Fitting a nanobody to a helical site on the terminase small subunit

A helical surface that mixes nonpolar side chains with glutamates poses a chemical problem: a binder has to cover the greasy patches without stripping water from charges it cannot pair. Our target, the terminase small subunit from Emiliania huxleyi (possibly a single domain of it), presents such a surface.

The target sequence is: MESLETIQAALVADPGNAQQTAHKGEVVTALKARLAEVMAKLENDTDNEEMLTLAADLGEVIENAEK

The starting nanobody is: QVQLQESGGGLVQAGGSLRLSCAASGNDFSIYKWGWYRQAPGKEREFVAGILWDGSTNYADSVKGRFTISRDNAKNTVYLQMNSLKPEDTAVYYCAVLARDRLRGPPLKYYWGQGTQVTVSS

Structure prediction before any mutation:
Amino acid sequence: MESLETIQAALVADPGNAQQTAHKGEVVTALKARLAEVMAKLENDTDNEEMLTLAADLGEVIENAEK
Amino acid sequence: QVQLQESGGGLVQAGGSLRLSCAASGNDFSIYKWGWYRQAPGKEREFVAGILWDGSTNYADSVKGRFTISRDNAKNTVYLQMNSLKPEDTAVYYCAVLARDRLRGPPLKYYWGQGTQVTVSS
Repeated sequence: MESLETIQAALVADPGNAQQTAHKGEVVTALKARLAEVMAKLENDTDNEEMLTLAADLGEVIENAEK
Repeated sequence: QVQLQESGGGLVQAGGSLRLSCAASGNDFSIYKWGWYRQAPGKEREFVAGILWDGSTNYADSVKGRFTISRDNAKNTVYLQMNSLKPEDTAVYYCAVLARDRLRGPPLKYYWGQGTQVTVSS
């Protein structure tokens, strides 16, 4: 699977690329699903620093991709 | 920093309903999840309901079908509609948010309200 960085670079070079736009959407959707899983685990473990760090990293990547 | 203010608690008869509200205030926070927790005397705090930034919801088994979480993003407010209340729902209810302070950076952490008492009499 192409990395999000590679997809984003291709879209900077060709903003109208429909296939790369769709691919970016699929990757972002998968990251959101992973974030939701992490946040569900935190419900019963609210001070878990490893999970909080992972959630923060996922959130930042998602936010940057959707700018 | 984010501050949370709960309201709507009180005394209600079994079978009755209450609606809790929690208003979040503060600058430069990204809120990823809103949640309600509760703690009865002598018990550990337990998760009740949560709603994520994408709108998906999750509930403790003990409240499914009776409680509904919702939010109003324009008001930075989350609600808990509690129907068919039972004496075992008696607890202090806490609003919580999982949020990131944009100015101070990582990590995400939970911020907690002061709590509101819900008492269900039989």

Residues are numbered sequentially along each chain, without an antibody numbering scheme. Every structure and outcome here is a prediction, with no measured affinity behind it. Each mutant is made from, and compared with, the best design so far. At first that is the starting nanobody, which has no reliably modelled binding position.

S30D, in CDR1, is predicted to be neutral. Neither the serine nor the aspartate version settles on the target, so there are no contacts to interpret, and the substitution is dropped.

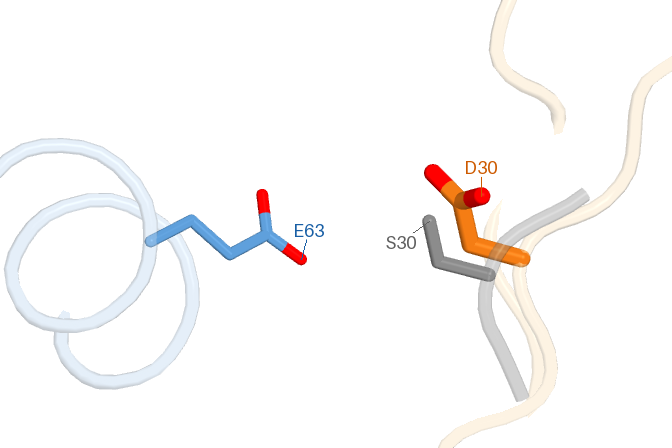
Binder S30D with target E63, with the old side chain gray, the new one orange and target residues blue, as in all the close-ups. Here and below, any dashes link polar atoms that lie close in one sampled model; the description keeps to bonds found in a majority of the models.

L108Q/Y110V, in CDR3, is predicted to bind worse. Both substitutions reduce the loop's nonpolar surface, which could matter, but the placement remains too uncertain to say.

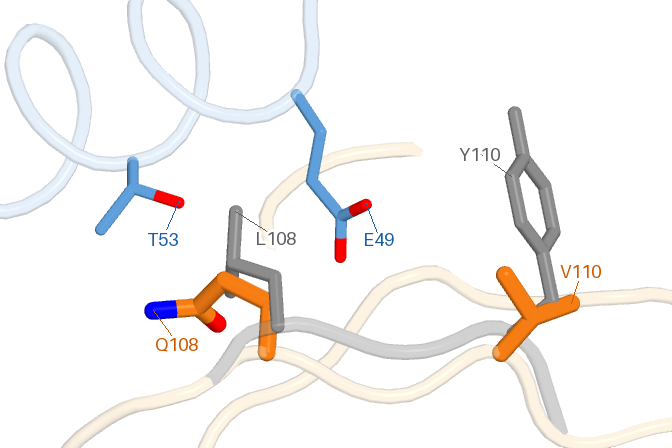
L108Q/Y110V with target E49 and T53, the old binder overlaid on the new pose.

R100F/Y110S is predicted to weaken binding. CDR3 loses a positive charge, gains a ring at one position and gives one up at another. Again there is no dependable model to explain the result.

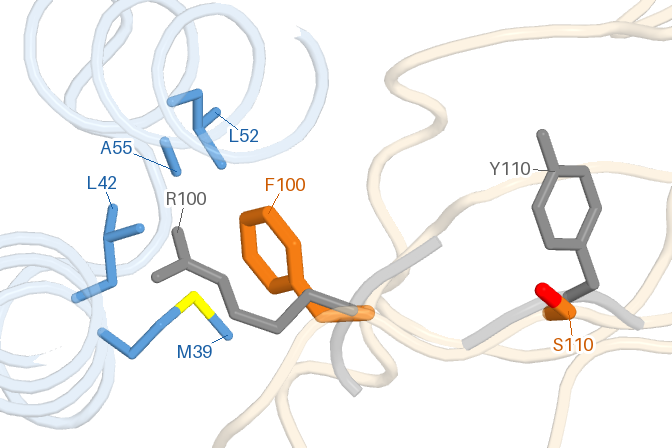
R100F/Y110S with target M39, L42, L52 and A55, the old binder overlaid on the new pose.

K33I/L98D is predicted to be deleterious. Removing a lysine from CDR1 and adding an aspartate to CDR3 both make the binder more negative, plausibly a poor match for an acidic target, though no reliable contacts support that inference.

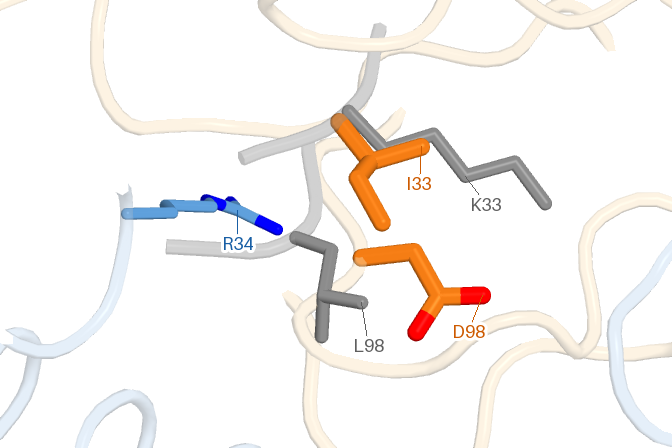
K33I/L98D with target R34, the old binder overlaid on the new pose.

W53Y, in CDR2, leaves predicted binding about the same. The tyrosine is modelled against target L35 and M39, reasonable nonpolar partners for a ring, but the starting design remains the best so far.

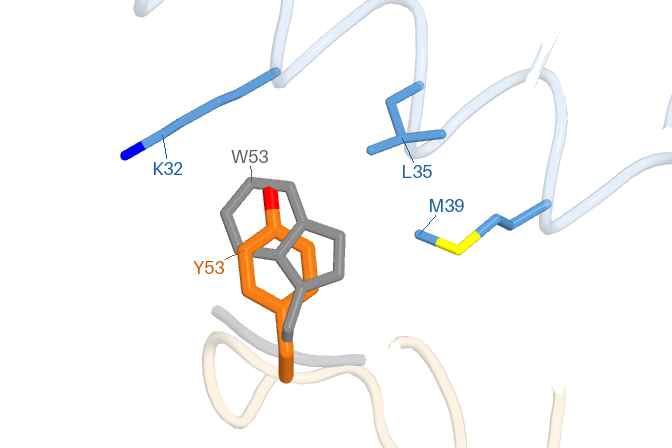
W53Y with target K32, L35 and M39.

With S30R/P107T, the nanobody is predicted to bind better. It now has a defined position, in which R30 in CDR1 lies against target E63 and forms a salt bridge, while T107 in CDR3 only grazes target A56. A long, positive arginine can pair with a glutamate as serine and aspartate cannot. That makes R30 the likelier contributor, although replacing a proline may also reshape CDR3. Both substitutions are carried forward.

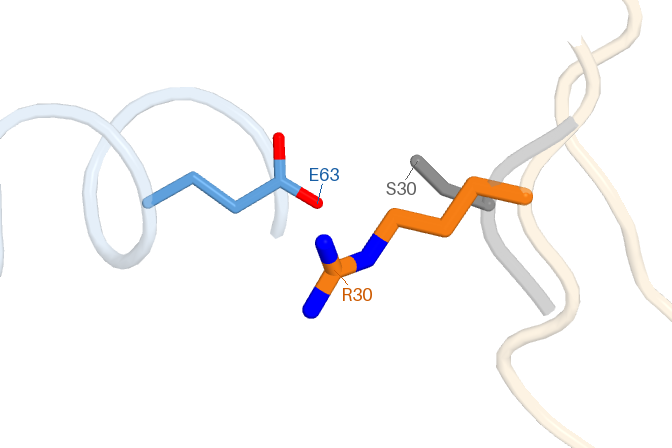
S30R with target E63.

R100Y/Y110F is predicted to bind more weakly. Before the change, binder R100 forms a salt bridge with target E63 and a hydrogen bond to the backbone of A56, and binder Y110 rests on target T46. Afterwards the complex is no longer reliably modelled. Tyrosine cannot replace the charge pair, a plausible cause, but this mutant does not separate the two substitutions.

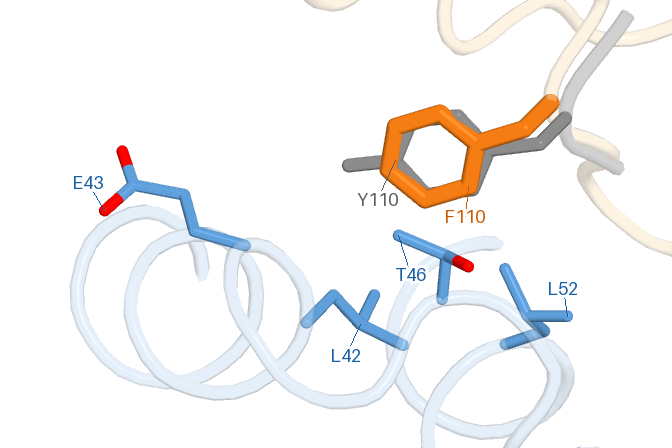
Y110F with target L42, E43, T46 and L52.

K33Y is predicted to weaken binding. Binder K33 lies along target M39 and E43, forming a hydrogen bond to the backbone of the first and a salt bridge with the second. With tyrosine, the defined position is lost. Since this is a single substitution, the cost belongs to position 33, which seems to need a flexible chain with a charged tip.

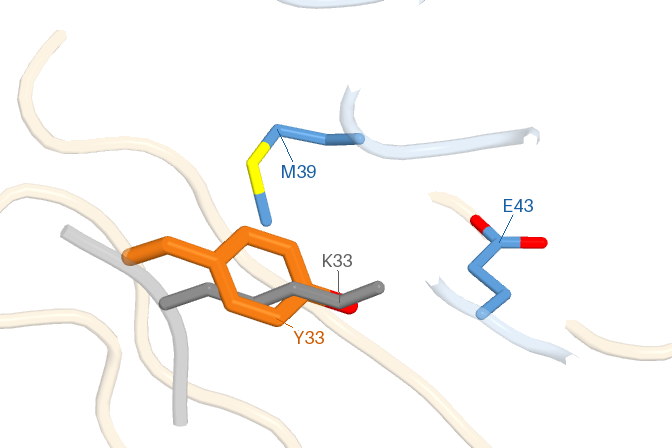
K33Y with target M39 and E43.

For W53L, the prediction is neutral. The tryptophan packs against target K32 and L35, whereas the smaller leucine makes no consistent contact. Meanwhile binder Y32 gains packing on target L35, and framework Y37 on target E43, perhaps compensating. The best design so far keeps W53.

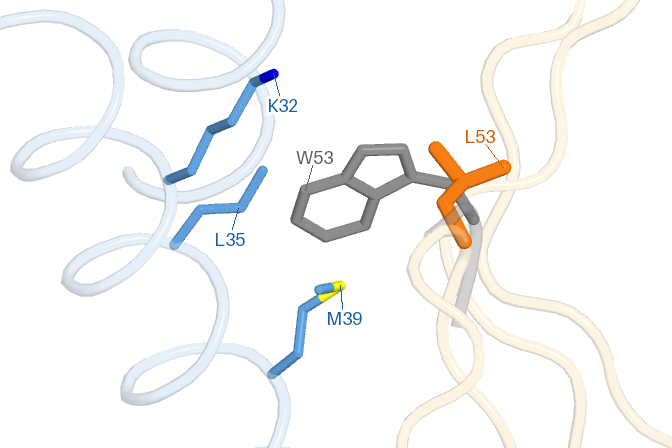
W53L with target K32, L35 and M39.

K109Y/Y110F, in CDR3, is predicted to strengthen binding. K109 only brushes target L52, and Y109 has no lasting contact. Position 110, however, goes from touching target T46 alone to packing against L42, T46 and L52. Without the hydroxyl, the ring may sit more comfortably among leucines. Elsewhere, binder Y32 gains target L35 and binder W53 gains target A36, while K33 loses its hydrogen bond to the M39 backbone.

Both substitutions are kept. Y110F also appeared in the unfavorable R100Y/Y110F, which points suspicion at R100Y there, but neither mutant tests the phenylalanine alone.

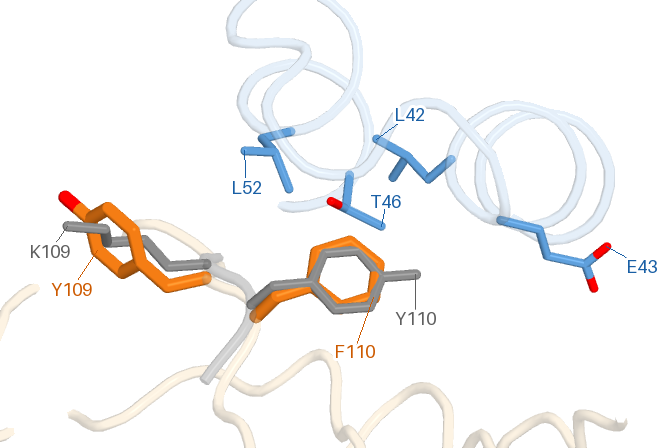
K109Y/Y110F with target L42, E43, T46 and L52.

Y32K/W53Y is predicted to bind far worse. Binder Y32, in CDR1, covers target L35, M39 and G59 and hydrogen-bonds to E63, while binder W53 covers target K32, L35 and A36. The mutant has no trustworthy placement. Earlier substitutions at 53 were neutral, albeit in other backgrounds, so Y32K is the stronger suspect. A lysine might pair with a glutamate, but it cannot lay a flat ring across a helix.

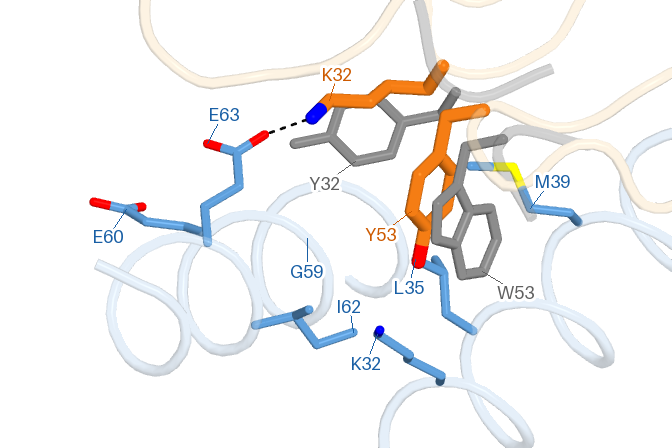
Y32K/W53Y with target K32, L35, M39, G59, E60, I62 and E63.

K33R/L52Y is predicted to be strongly deleterious. Binder K33 packs on target M39 and E43 and pairs with the latter's charge, and the binder's own L52, in CDR2, touches target A36 and M39. After the change, the model cannot place the binder with confidence. Arginine preserves the charge, but both new side chains are bulkier, so crowding around M39 is a possible explanation. Either could be responsible.

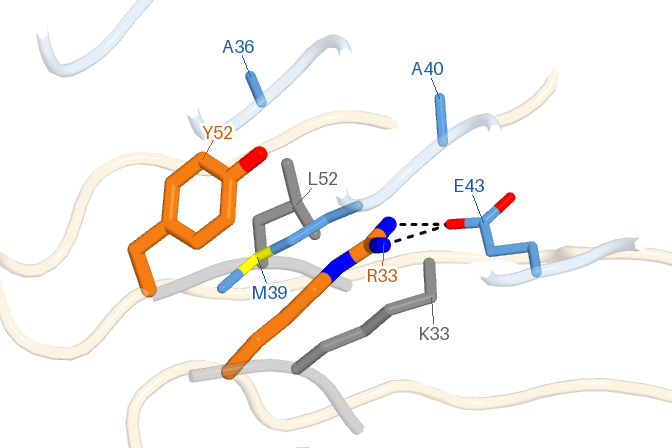
K33R/L52Y with target A36, M39, A40 and E43.

Binder L52D is predicted to bind much more tightly. The aspartate still touches target M39 but no longer reaches A36. Binder W53 leaves target K32 and A36 and gains I62, and binder Y32 loses M39. The smaller side chain may let the loops settle differently, but these contacts do not explain so large a gain, and no salt bridge to the target appears at D52. This mutant becomes the best design so far.

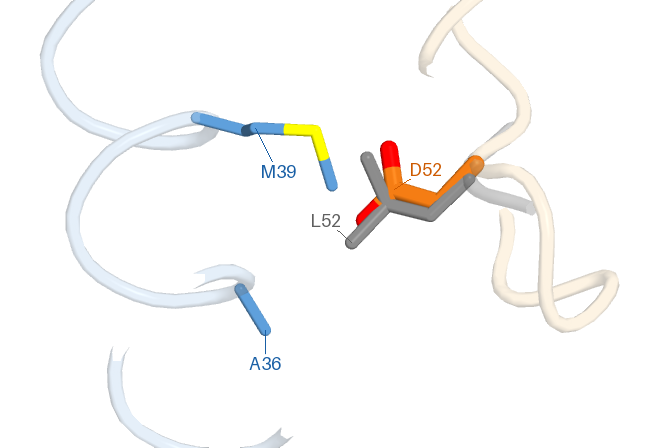
Binder L52D with target A36 and M39.

L98I/P106W, in CDR3, is predicted to weaken binding sharply. Locally it looks attractive: I98 keeps the leucine's contact with target M39 and adds L42, and W106 packs on target E60, where the proline only skimmed A56. Yet binder R100 and R102 both lose their salt bridges with E60, and F110 loses target L52. The large ring may displace the arginines, though L98I could contribute too. Always check what a new contact costs its neighbors.

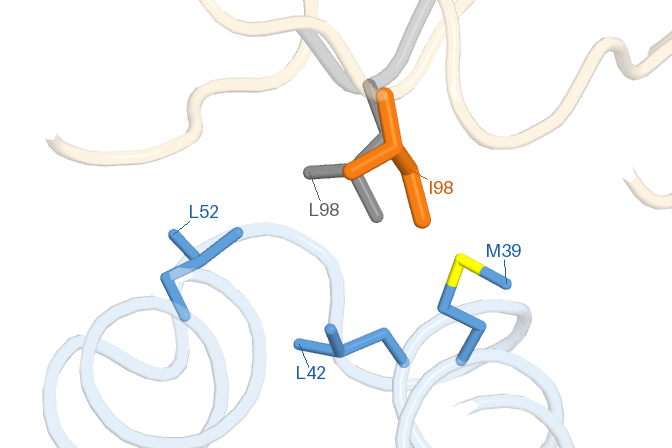
L98I with target M39, L42 and L52.

R102I/L108I is predicted to bind worse. R102 forms a salt bridge with target E60, whereas I102 makes no regular contact. L108 covers target A55 and A56, and the differently branched I108 reaches only A56. Binder R100 also loses its bridge to E60, and F110 its packing on target L52, suggesting that the contacts along CDR3 depend on one another.

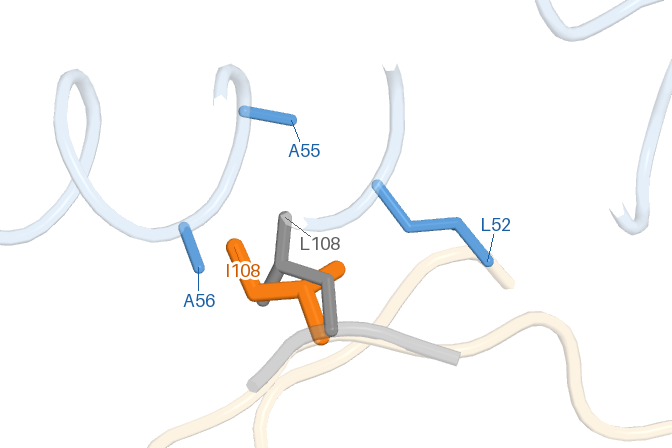
L108I with target L52, A55 and A56.

L98K/F110L is predicted to bind much more weakly. L98 packs on target M39, and F110 on target L42, T46 and L52, but the mutant cannot be placed reliably. A charge against methionine and a smaller side chain on the leucine patch could each do harm.

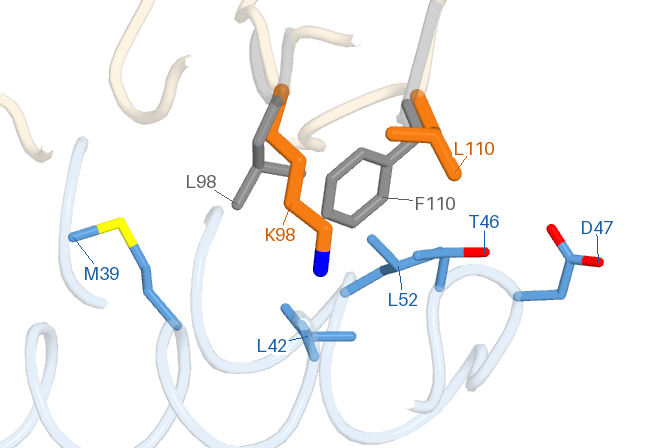
L98K/F110L with target M39, L42, T46, D47 and L52, the mutant overlaid on the earlier design's pose.

The best design overall carries S30R/L52D/P107T/K109Y/Y110F. It is predicted to bind far better than the start, with moderate confidence in the modelled interface.

Its sequence is: QVQLQESGGGLVQAGGSLRLSCAASGNDFRIYKWGWYRQAPGKEREFVAGIDWDGSTNYADSVKGRFTISRDNAKNTVYLQMNSLKPEDTAVYYCAVLARDRLRGPTLYFYWGQGTQVTVSS

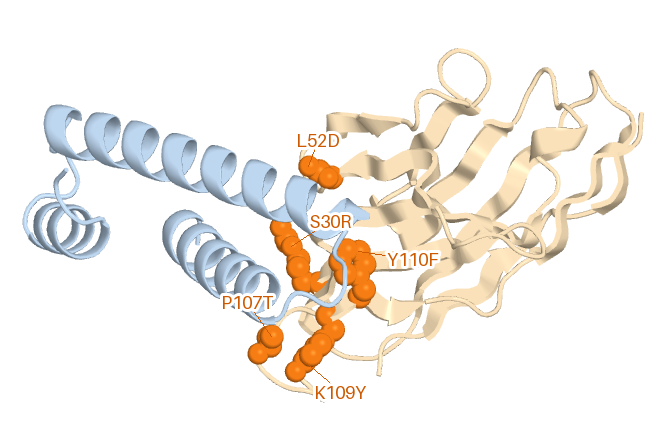
The whole final complex, with the target pale blue, the binder pale orange and the side chains that differ from the start as orange spheres.

For this target, the predictions favor positive side chains facing the glutamates: binder R30 and R100 at E63, R100 and R102 at E60, and K33 at E43. Binder Y37, F47 and N58 add packing and hydrogen bonds around E43. The rest of the site calls for rings and nonpolar chains: binder Y32 over target L35 and G59, with its hydrogen bond to E63, L98 on M39, L108 on A55 and A56, and F110 across L42, T46 and L52, with W112 also on T46. Binder position 52 does better with a small aspartate than with leucine, while 53, which packs on target L35 and I62, tolerated tyrosine and leucine in earlier designs.

The predictions disfavor tyrosine in place of binder K33. Less certainly, since these substitutions came in pairs, they argue against removing the CDR3 arginines, losing the rings at 32 or 110, putting a charge at 98, or adding bulk at 52 or 106.